The target is cell division protein FtsA from Methanocella.

Target sequence: MFTDGSGGMELAGAGFVDTGYVKKRSNEAVPIGLKIGSTRTVLVMPNYEGSLDIVRTLTCVARYRDLFTGKLATKFGDEAAEEYADSVYFMFRAGLPQDDDSVKLAAQFIEYLVYRYNIPENSYVTLAHPAVENERGRKNLKEIISGMSIGRTGRQAWSEAFCGAIPAFEGLEAIKKTFMSVNMGSTTLEISAFRNGEPVHTVTLGTISGNLVDRKIRLGVQNETQGIVNIDLNTARKYKEEFANFIDYKPVYDSVHIHDRGQYGFKIEKSIMKPVEEYVNNVIEAIMENFFPQLAQDHYQTYKRVLTEPIILTGGMACIPGLRERIQQMLCDELEQKVTVISSERPDLAPAIGAFRISEYTLNYKE

Starting minibinder sequence: MRELTEEELRRYRELLRNGIPGYRELARELANDFTSAEYVREVIRRLGGEPREADIVYALLRRFVRKQQ

Backbone model:
């Protein structure tokens, strides 16, 4: 952990009062929740009307030659993806920059956010982070956080899986619970058990991810169109995000311009849901064959306890209509008992919202 | 609901001592003959195993049975 990990987790054992945000003075520090994901970044901060500003943008960069200066320039976020779709680069993998160049780009991306969204320097920042199992990843994350211009009052890090549970439990009661979460991200699947805010056991799998689903969608569209339509990965991701649906999937009709053919219309019948259904099967397999055996072996009382609490889904894949219900039914069948699976209304935003609530609590407790 | 031979009992006890890899192998062995939770719990009890071990073995056994269907 790049903060004093014991400091942040020490708050997990304390009782909470979830009263929302109350600004006492105009110059008091502002609580900030931040989640920098492999695909999207979410920023949460209060506004002057007593509610929350939630910003969502792509975690990407494009380098281009400026028409007026002739020099290489950099554009970030949604604007980069809109204007330079063919050359955008996603500099986080598994929620972390992986090399020195990506650390530099990530720092520039954060300063872009500060400027673009007027993030106050007089702030307390909680970063929702993925599981970090290696020294290089920990070092890289620490470097980014120490270099920020914001968080002058303080900076801390909490597990994004834990943060994502806070909105699902509708408050900081999550700190007192023994529960498990399934964090369904773009580059990894992270399954964790928590007791009193402390991680008990975590499994991280890079072989189960939203990005792999996107690649399979691309291949499926190529196959369904007899090799004629070759979409890019950003288009595949958009198809998944917009049209995947376990409740009421309808075939998608689209068209593309093909050299020597003009506009070519096509239909997507199976290429979106087949990989999405396979993804859910793989999540169940990871829970039942990787996570639960180890949890039951090493932490049997925690294993039994997490099944009495709701299982929390977070991450972008959890936004797919009907996915939660499918996972719940499959777990009920696999475990031969009633299992409750929940998510917040926006599981893609939940880690950042939870991180904001921790910042808010930390500032109020210190007063 | 067949009886286990002395040789099977010895081998299965050794599997229990190996932790998760042993539980997986035991689940495979028992999946051919012992498909109910109650029966798996009884087998594990006779081997000197704990309830947590029975839970693990049975869950893995159900996965193997489902995959073969």
């Amino acid at each position: 952990m790049f903060t004093d990990g014991s400091g942040g987790m020490e708050l997990a054992g304390a009782g909470f009062v979830d009263t929302g945000y109350v600004k006492k003075r105009s110059n008091e520090a502002v609580p900030i929740g931040l989640k920098i994901g492999s695909t999207r970044t979410v920023l949460v901060m209060p506004n002057y009307e007593g509610s929350l500003d939630i910003v969502r943008t792509l975690t990407c960069v494009a380098r281009y030659r400026d028409l007026f200066t002739g020099k290489l320039a950099t554009k970030f976020g949604d604007e980069a993806a809109e204007e330079y779709a063919d050359s955008v680069y996603f500099m986080f993998r598994a929620g972390l920059p992986q090399d020195d160049d990506s650390v530099k780009l990530a720092a520039q991306f954060i300063e872009y956010l500060v400027y673009r969204y007027n993030i106050p320097e007089n702030s307390y920042v909680t970063l929702a982070h993925p599981a970090v199992e290696n020294e290089r990843g920990r070092k890289n994350l620490k470097e980014i956080i120490s270099g920020m211009s914001i968080g002058r009052t303080g900076r801390q890090a909490w597990s994004e899986a834990f943060c994502g549970a806070i909105p699902a439990f509708e408050g900081l009661e999550a700190i007192k619970k023994t529960f498990m979460s399934v964090n369904m991200g773009s580059t990894t699947l992270e399954i964790s058990a928590f007791r009193n805010g402390e991680p008990v056991h975590t499994v991280t799998l890079g072989t189960i991810s939203g990005n792999l689903v996107d690649r399979k969608i691309r291949l499926g569209v190529q196959n369904e169109t007899q090799g004629i339509v070759n979409i890019d990965l950003n288009t595949a991701r958009k198809y998944k995000e917009e049209f995947a649906n376990f409740i009421d999937y309808k075939p998608v009709y689209d068209s593309v311009h093909i050299h020597d053919r003009g506009q070519y219309g096509f239909k997507i019948e199976k290429s979106i849901m087949k990989p999405v259904e396979e993804y859910v099967n793989n999540v169940i397999e990871a829970i039942m064959e990787n996570f639960f055996p180890q949890l039951a072996q090493d932490h049997y009382q925690t294993y039994k306890r997490v099944l009495t609490e709701p299982i929390i889904l977070t991450g972008g894949m959890a936004c797919i209509p009907g996915l939660r219900e499918r996972i719940q039914q499959m777990l009920c069948d696999e475990l031969e008992q009633k299992v409750t699976v929940i998510s917040s209304e926006r599981p893609d935003l939940a880690p950042a919202i939870g991180a904001f609530r921790i910042s808010e609590y930390t500032l109020n407790y210190k007063e | 609901m067949r009886e286990l031979t002395e040789e099977e009992l010895r081998r299965y006890r050794e599997l229990l001592r190996n932790g998760i890899p042993g539980y997986r192998e035991l689940a495979r062995e028992l999946a051919n003959d012992f498909t109910s939770a109650e029966y798996v719990r009884e087998v594990i009890r006779r081997l000197g195993g704990e309830p947590r071990e029975a839970d693990i073995v049975y869950a893995l056994l159900r996965r193997f049975v489902r995959k073969q269907q």

Every structure and outcome here reflects how a computer prediction sees the interface, and none comes from an experiment.

We begin with R63→N, in the binder's fourth helix, and predicted affinity rises. The arginine lies against the target's E285, M288 and E289 and forms salt bridges with E289 and E334. Asparagine gives up those bridges, but still touches E285 and hydrogen-bonds to E289. Elsewhere, the binder's R24 gains a salt bridge to the target's E289, and the backbone of binder A37 gains a hydrogen bond to target E336. A short, neutral side chain may let the binder settle better, even among acidic residues. This candidate becomes the working design.

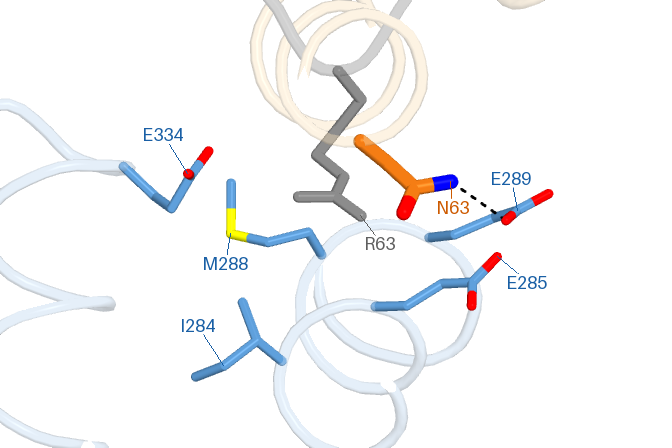
R63→N near the target's E285, M288, E289 and E334, with the old side chain in gray, the new one in orange and target residues in blue. The close-ups each come from a single predicted structure, whose polar contacts are dashed; only those that persist from model to model count as bonds in the text.

With Y58→F, in the same helix, predicted binding is much weaker. The tyrosine hydrogen-bonds to the backbone of the target's E334. Phenylalanine keeps the ring but lacks the hydroxyl, and the binder can no longer be placed reliably on the target. That suggests the hydroxyl matters, though there are no trustworthy new contacts to examine. We keep the tyrosine.

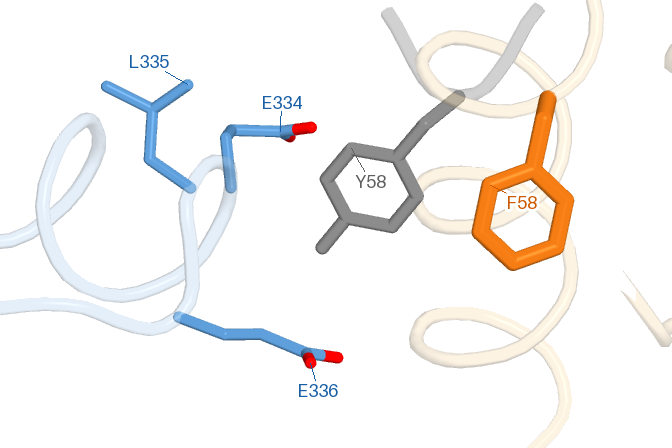
Y58→F beside the target's E334, L335 and E336.

One position along, A59→L gives stronger predicted binding. The alanine touches the target's M288 and P293. Leucine keeps both and reaches F292 and Y303 as well, so it probably fills a hydrophobic hollow that a methyl group leaves partly empty. Next door, the binder's Y58 comes to rest against the target's E336. The working design now carries R63→N/A59→L.

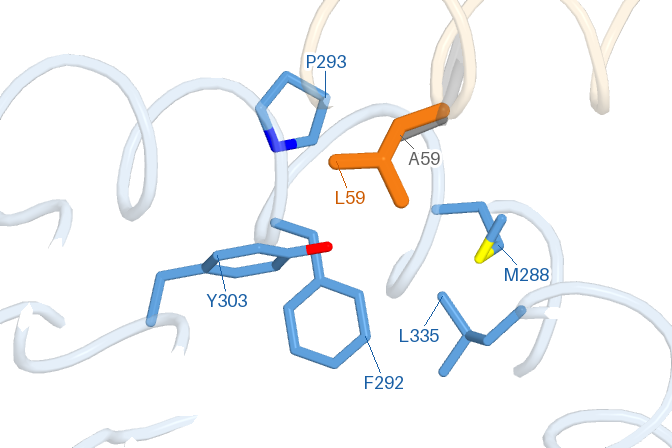
A59→L among the target's M288, F292, P293, Y303 and L335.

The next candidate, R52→K, leaves predicted affinity about the same. Early in the binder's fourth helix, the arginine stretches along the target's A296, Q297 and Y300 and hydrogen-bonds to the backbone of Q297. Lysine loses A296 but preserves the rest, so another long, positive side chain seems able to do the job. The working design is unchanged.

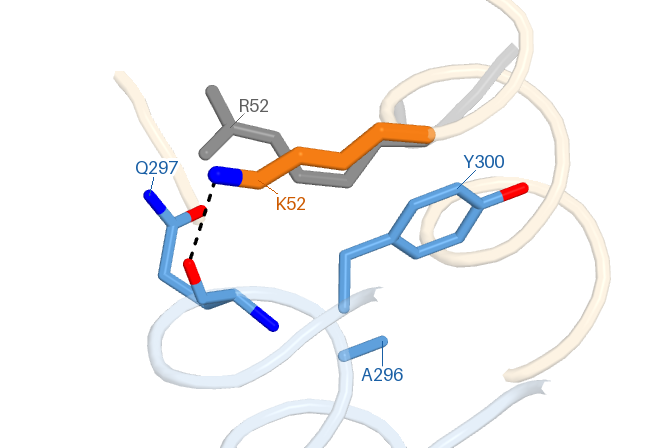
R52→K with the target's A296, Q297 and Y300.

A helical turn further on, I56→L makes little difference to predicted binding. Isoleucine sits against the target's A296 and Q297, and leucine adds P293. The binder's D55 also gains a salt bridge to the target's K304, but binder L59 loses touch with target M288, and binder L60 with target P293. The gains and losses may simply cancel, and isoleucine stays.

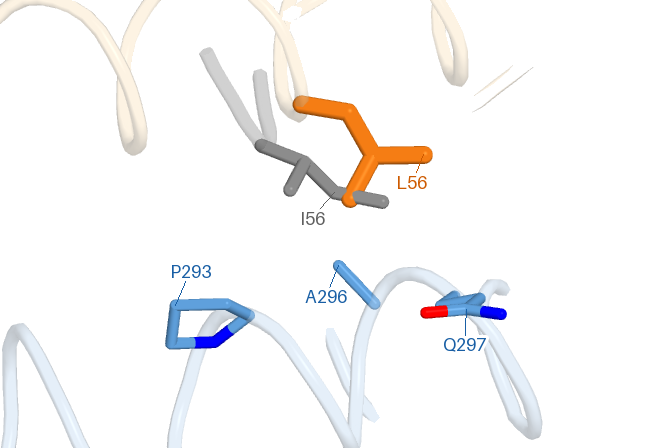
I56→L facing the target's P293, A296 and Q297.

In the binder's second helix we try R24→K, and predicted affinity holds level. The salt bridge we saw earlier from R24 does not persist in the working design, and neither arginine nor lysine makes a lasting contact with the target. There seems to be little here to gain or lose, and the mutation is not kept.

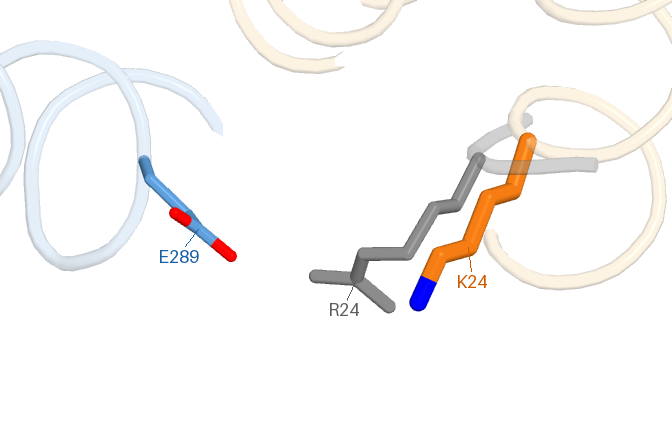
R24→K, shown with the target's E289.

Back in the fourth helix, I56→V also yields essentially unchanged predicted binding. Valine is a carbon shorter than isoleucine, yet it meets the same target residues, A296 and Q297. Taken with the leucine result, this suggests a surface that accepts a modest hydrophobic side chain without demanding an exact shape. The working design retains I56.

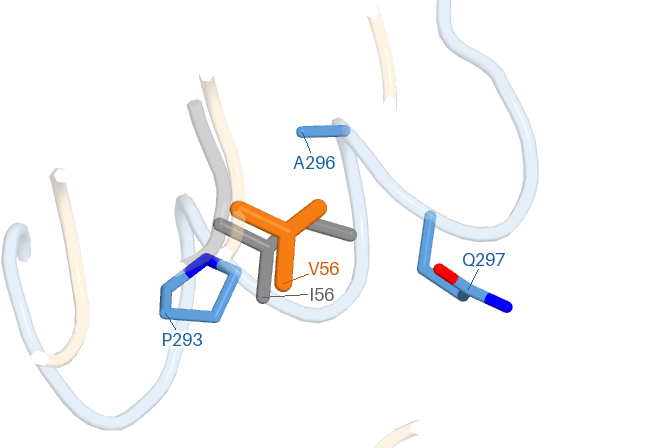
I56→V next to the target's P293, A296 and Q297.

For R62→K, predicted affinity stays roughly where it is. This arginine, also in the fourth helix, leans on the target's M288 and forms a salt bridge with E334. Lysine touches both residues without making the bridge. That particular charge pair therefore appears dispensable, at least while a long, positive side chain remains. We stay with arginine.

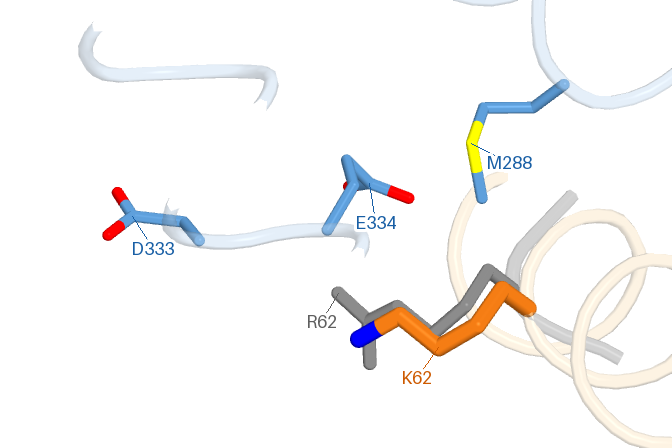
R62→K near the target's M288, D333 and E334.

The mutation Y58→N makes predicted affinity fall sharply. In the working design, the tyrosine lies along the target's E334, L335 and E336, where a helix gives way to a loop, and hydrogen-bonds to both E336 and the backbone of E334. With asparagine, no dependable binding arrangement emerges. Asparagine can form hydrogen bonds, but it presumably lacks the reach and broad face that tyrosine brings. The candidate is set aside.

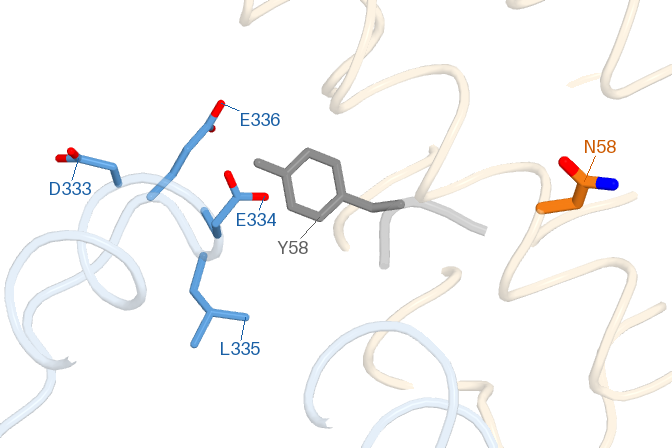
Y58→N laid onto the earlier design's pose, with the target's D333, E334, L335 and E336.

With R52→N, predicted binding is weaker. Asparagine still touches the target's Y300, but the arginine's contacts with A296 and Q297 are gone, including the hydrogen bond to the Q297 backbone. Since lysine keeps that bond and is tolerated, length is a likely requirement, although these variants cannot separate length from positive charge. Arginine remains in place.

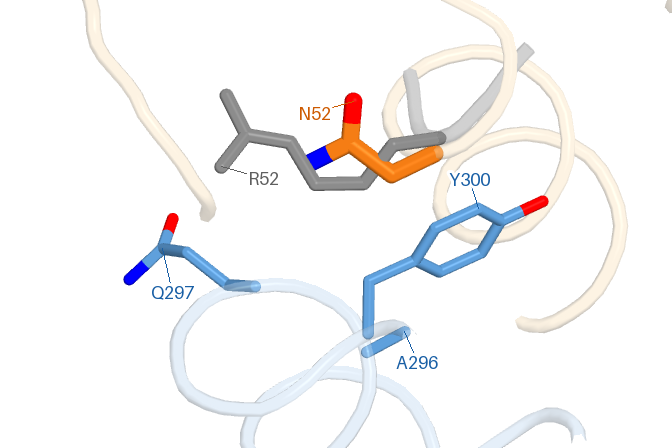
R52→N alongside the target's A296, Q297 and Y300.

Turning to the binder's second helix, I20→P produces no clear change in predicted affinity. Isoleucine rests against the target's Q294 and Q297, whereas proline only grazes Q297. Proline can also disturb a helix, so we might expect a cost. The isoleucine's contacts may contribute little, or a new salt bridge from the binder's R62 to the target's E285 may help compensate. We do not carry the proline forward.

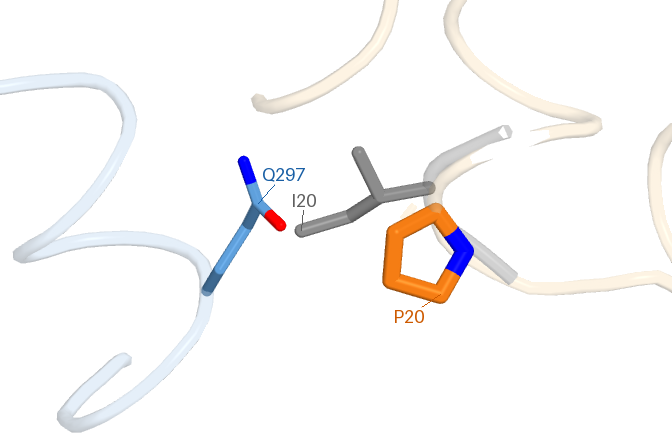
I20→P near the target's Q297, with the old binder laid onto the new pose.

In that same helix, R24→N leaves predicted binding much as it is. Like arginine and lysine, asparagine has no consistent partner on the target. Removing both length and charge has little effect, which fits a position outside the core of the interface. The working design keeps R24.

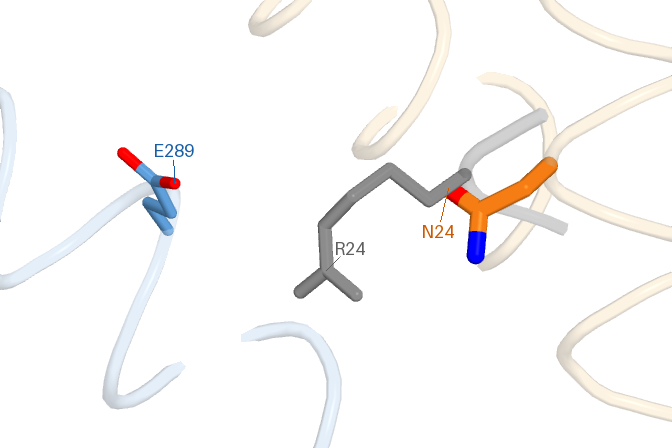
R24→N, shown with the target's E289.

Now comes Y58→L, and predicted affinity falls. Leucine holds none of the tyrosine's contacts with the target's E334, L335 and E336, and the backbone of binder A37 loses its hydrogen bond to target E336. The binder's R62 picks up a salt bridge to E336, apparently too little to make up the loss. The contacts do not explain why leucine costs less than phenylalanine or asparagine. Still, none of these replacements combines a ring with a hydroxyl, and all lower predicted affinity, so tyrosine stays.

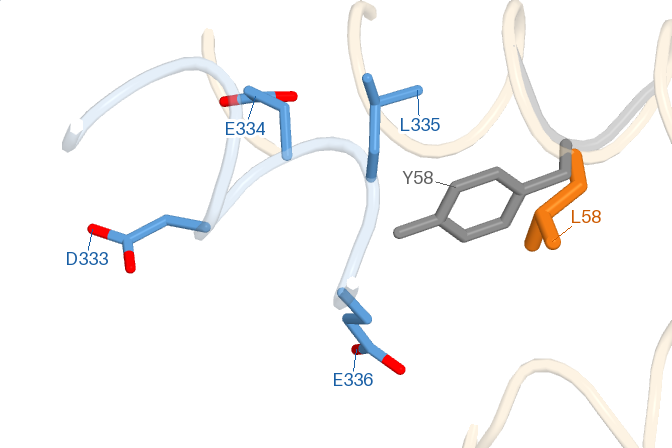
Y58→L beside the target's D333, E334, L335 and E336.

In the binder's third helix, A37→Y has no appreciable effect on predicted binding. Alanine hydrogen-bonds to the target's E336 through its own backbone, and tyrosine does the same. The large ring finds no additional contact, which probably explains why it brings no benefit. We keep alanine.

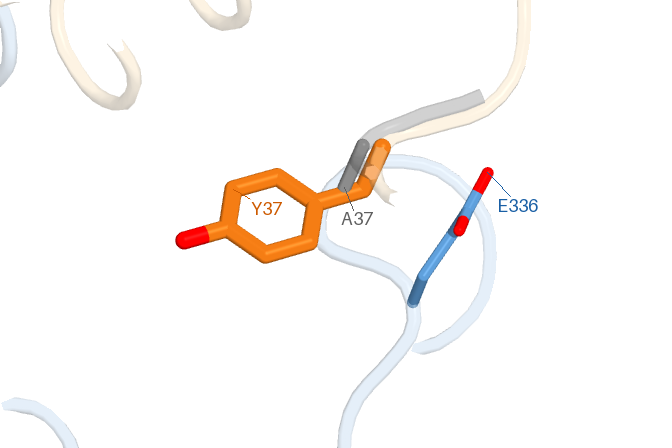
A37→Y near the target's E336.

The best design of the run is therefore R63→N/A59→L. Its predicted binding is much stronger than that of the starting minibinder, and its interface is modelled with confidence.

Final sequence: MRELTEEELRRYRELLRNGIPGYRELARELANDFTSAEYVREVIRRLGGEPREADIVYLLLRNFVRKQQ

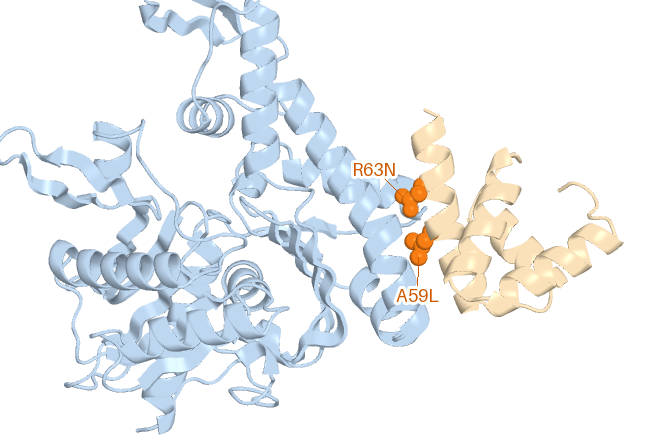
The whole final complex, with the target in pale blue, the binder in pale orange and the side chains changed by R63→N/A59→L as orange spheres.

So what does this target want? The predictions favor a binder helix laid across the target's helical surface from E285 to Y303 and reaching E334 through E336. At binder position 59, they favor leucine over alanine, to meet the hydrophobic group of target M288, F292, P293 and Y303. At 58, they favor tyrosine, with its ring against the target and its hydroxyl available for hydrogen bonding. Position 52 does best with a long, positive side chain, arginine or lysine, that reaches the backbone of target Q297. At 63, compact, neutral asparagine is preferred to arginine, despite the glutamates nearby.

Around these positions there is more freedom. Binder position 56 accepts isoleucine, leucine or valine, and 62 accepts arginine or lysine, while the mutations tried at 20, 24 and 37 hardly move predicted affinity. The binder's D55 hydrogen-bonds to target Y300, L60 touches target P293, and R66 and K67 pair with target E334 and E285, but their importance is untested. The predictions argue against replacing Y58, against shortening R52 to asparagine, and against assuming that more salt bridges will suit this target better.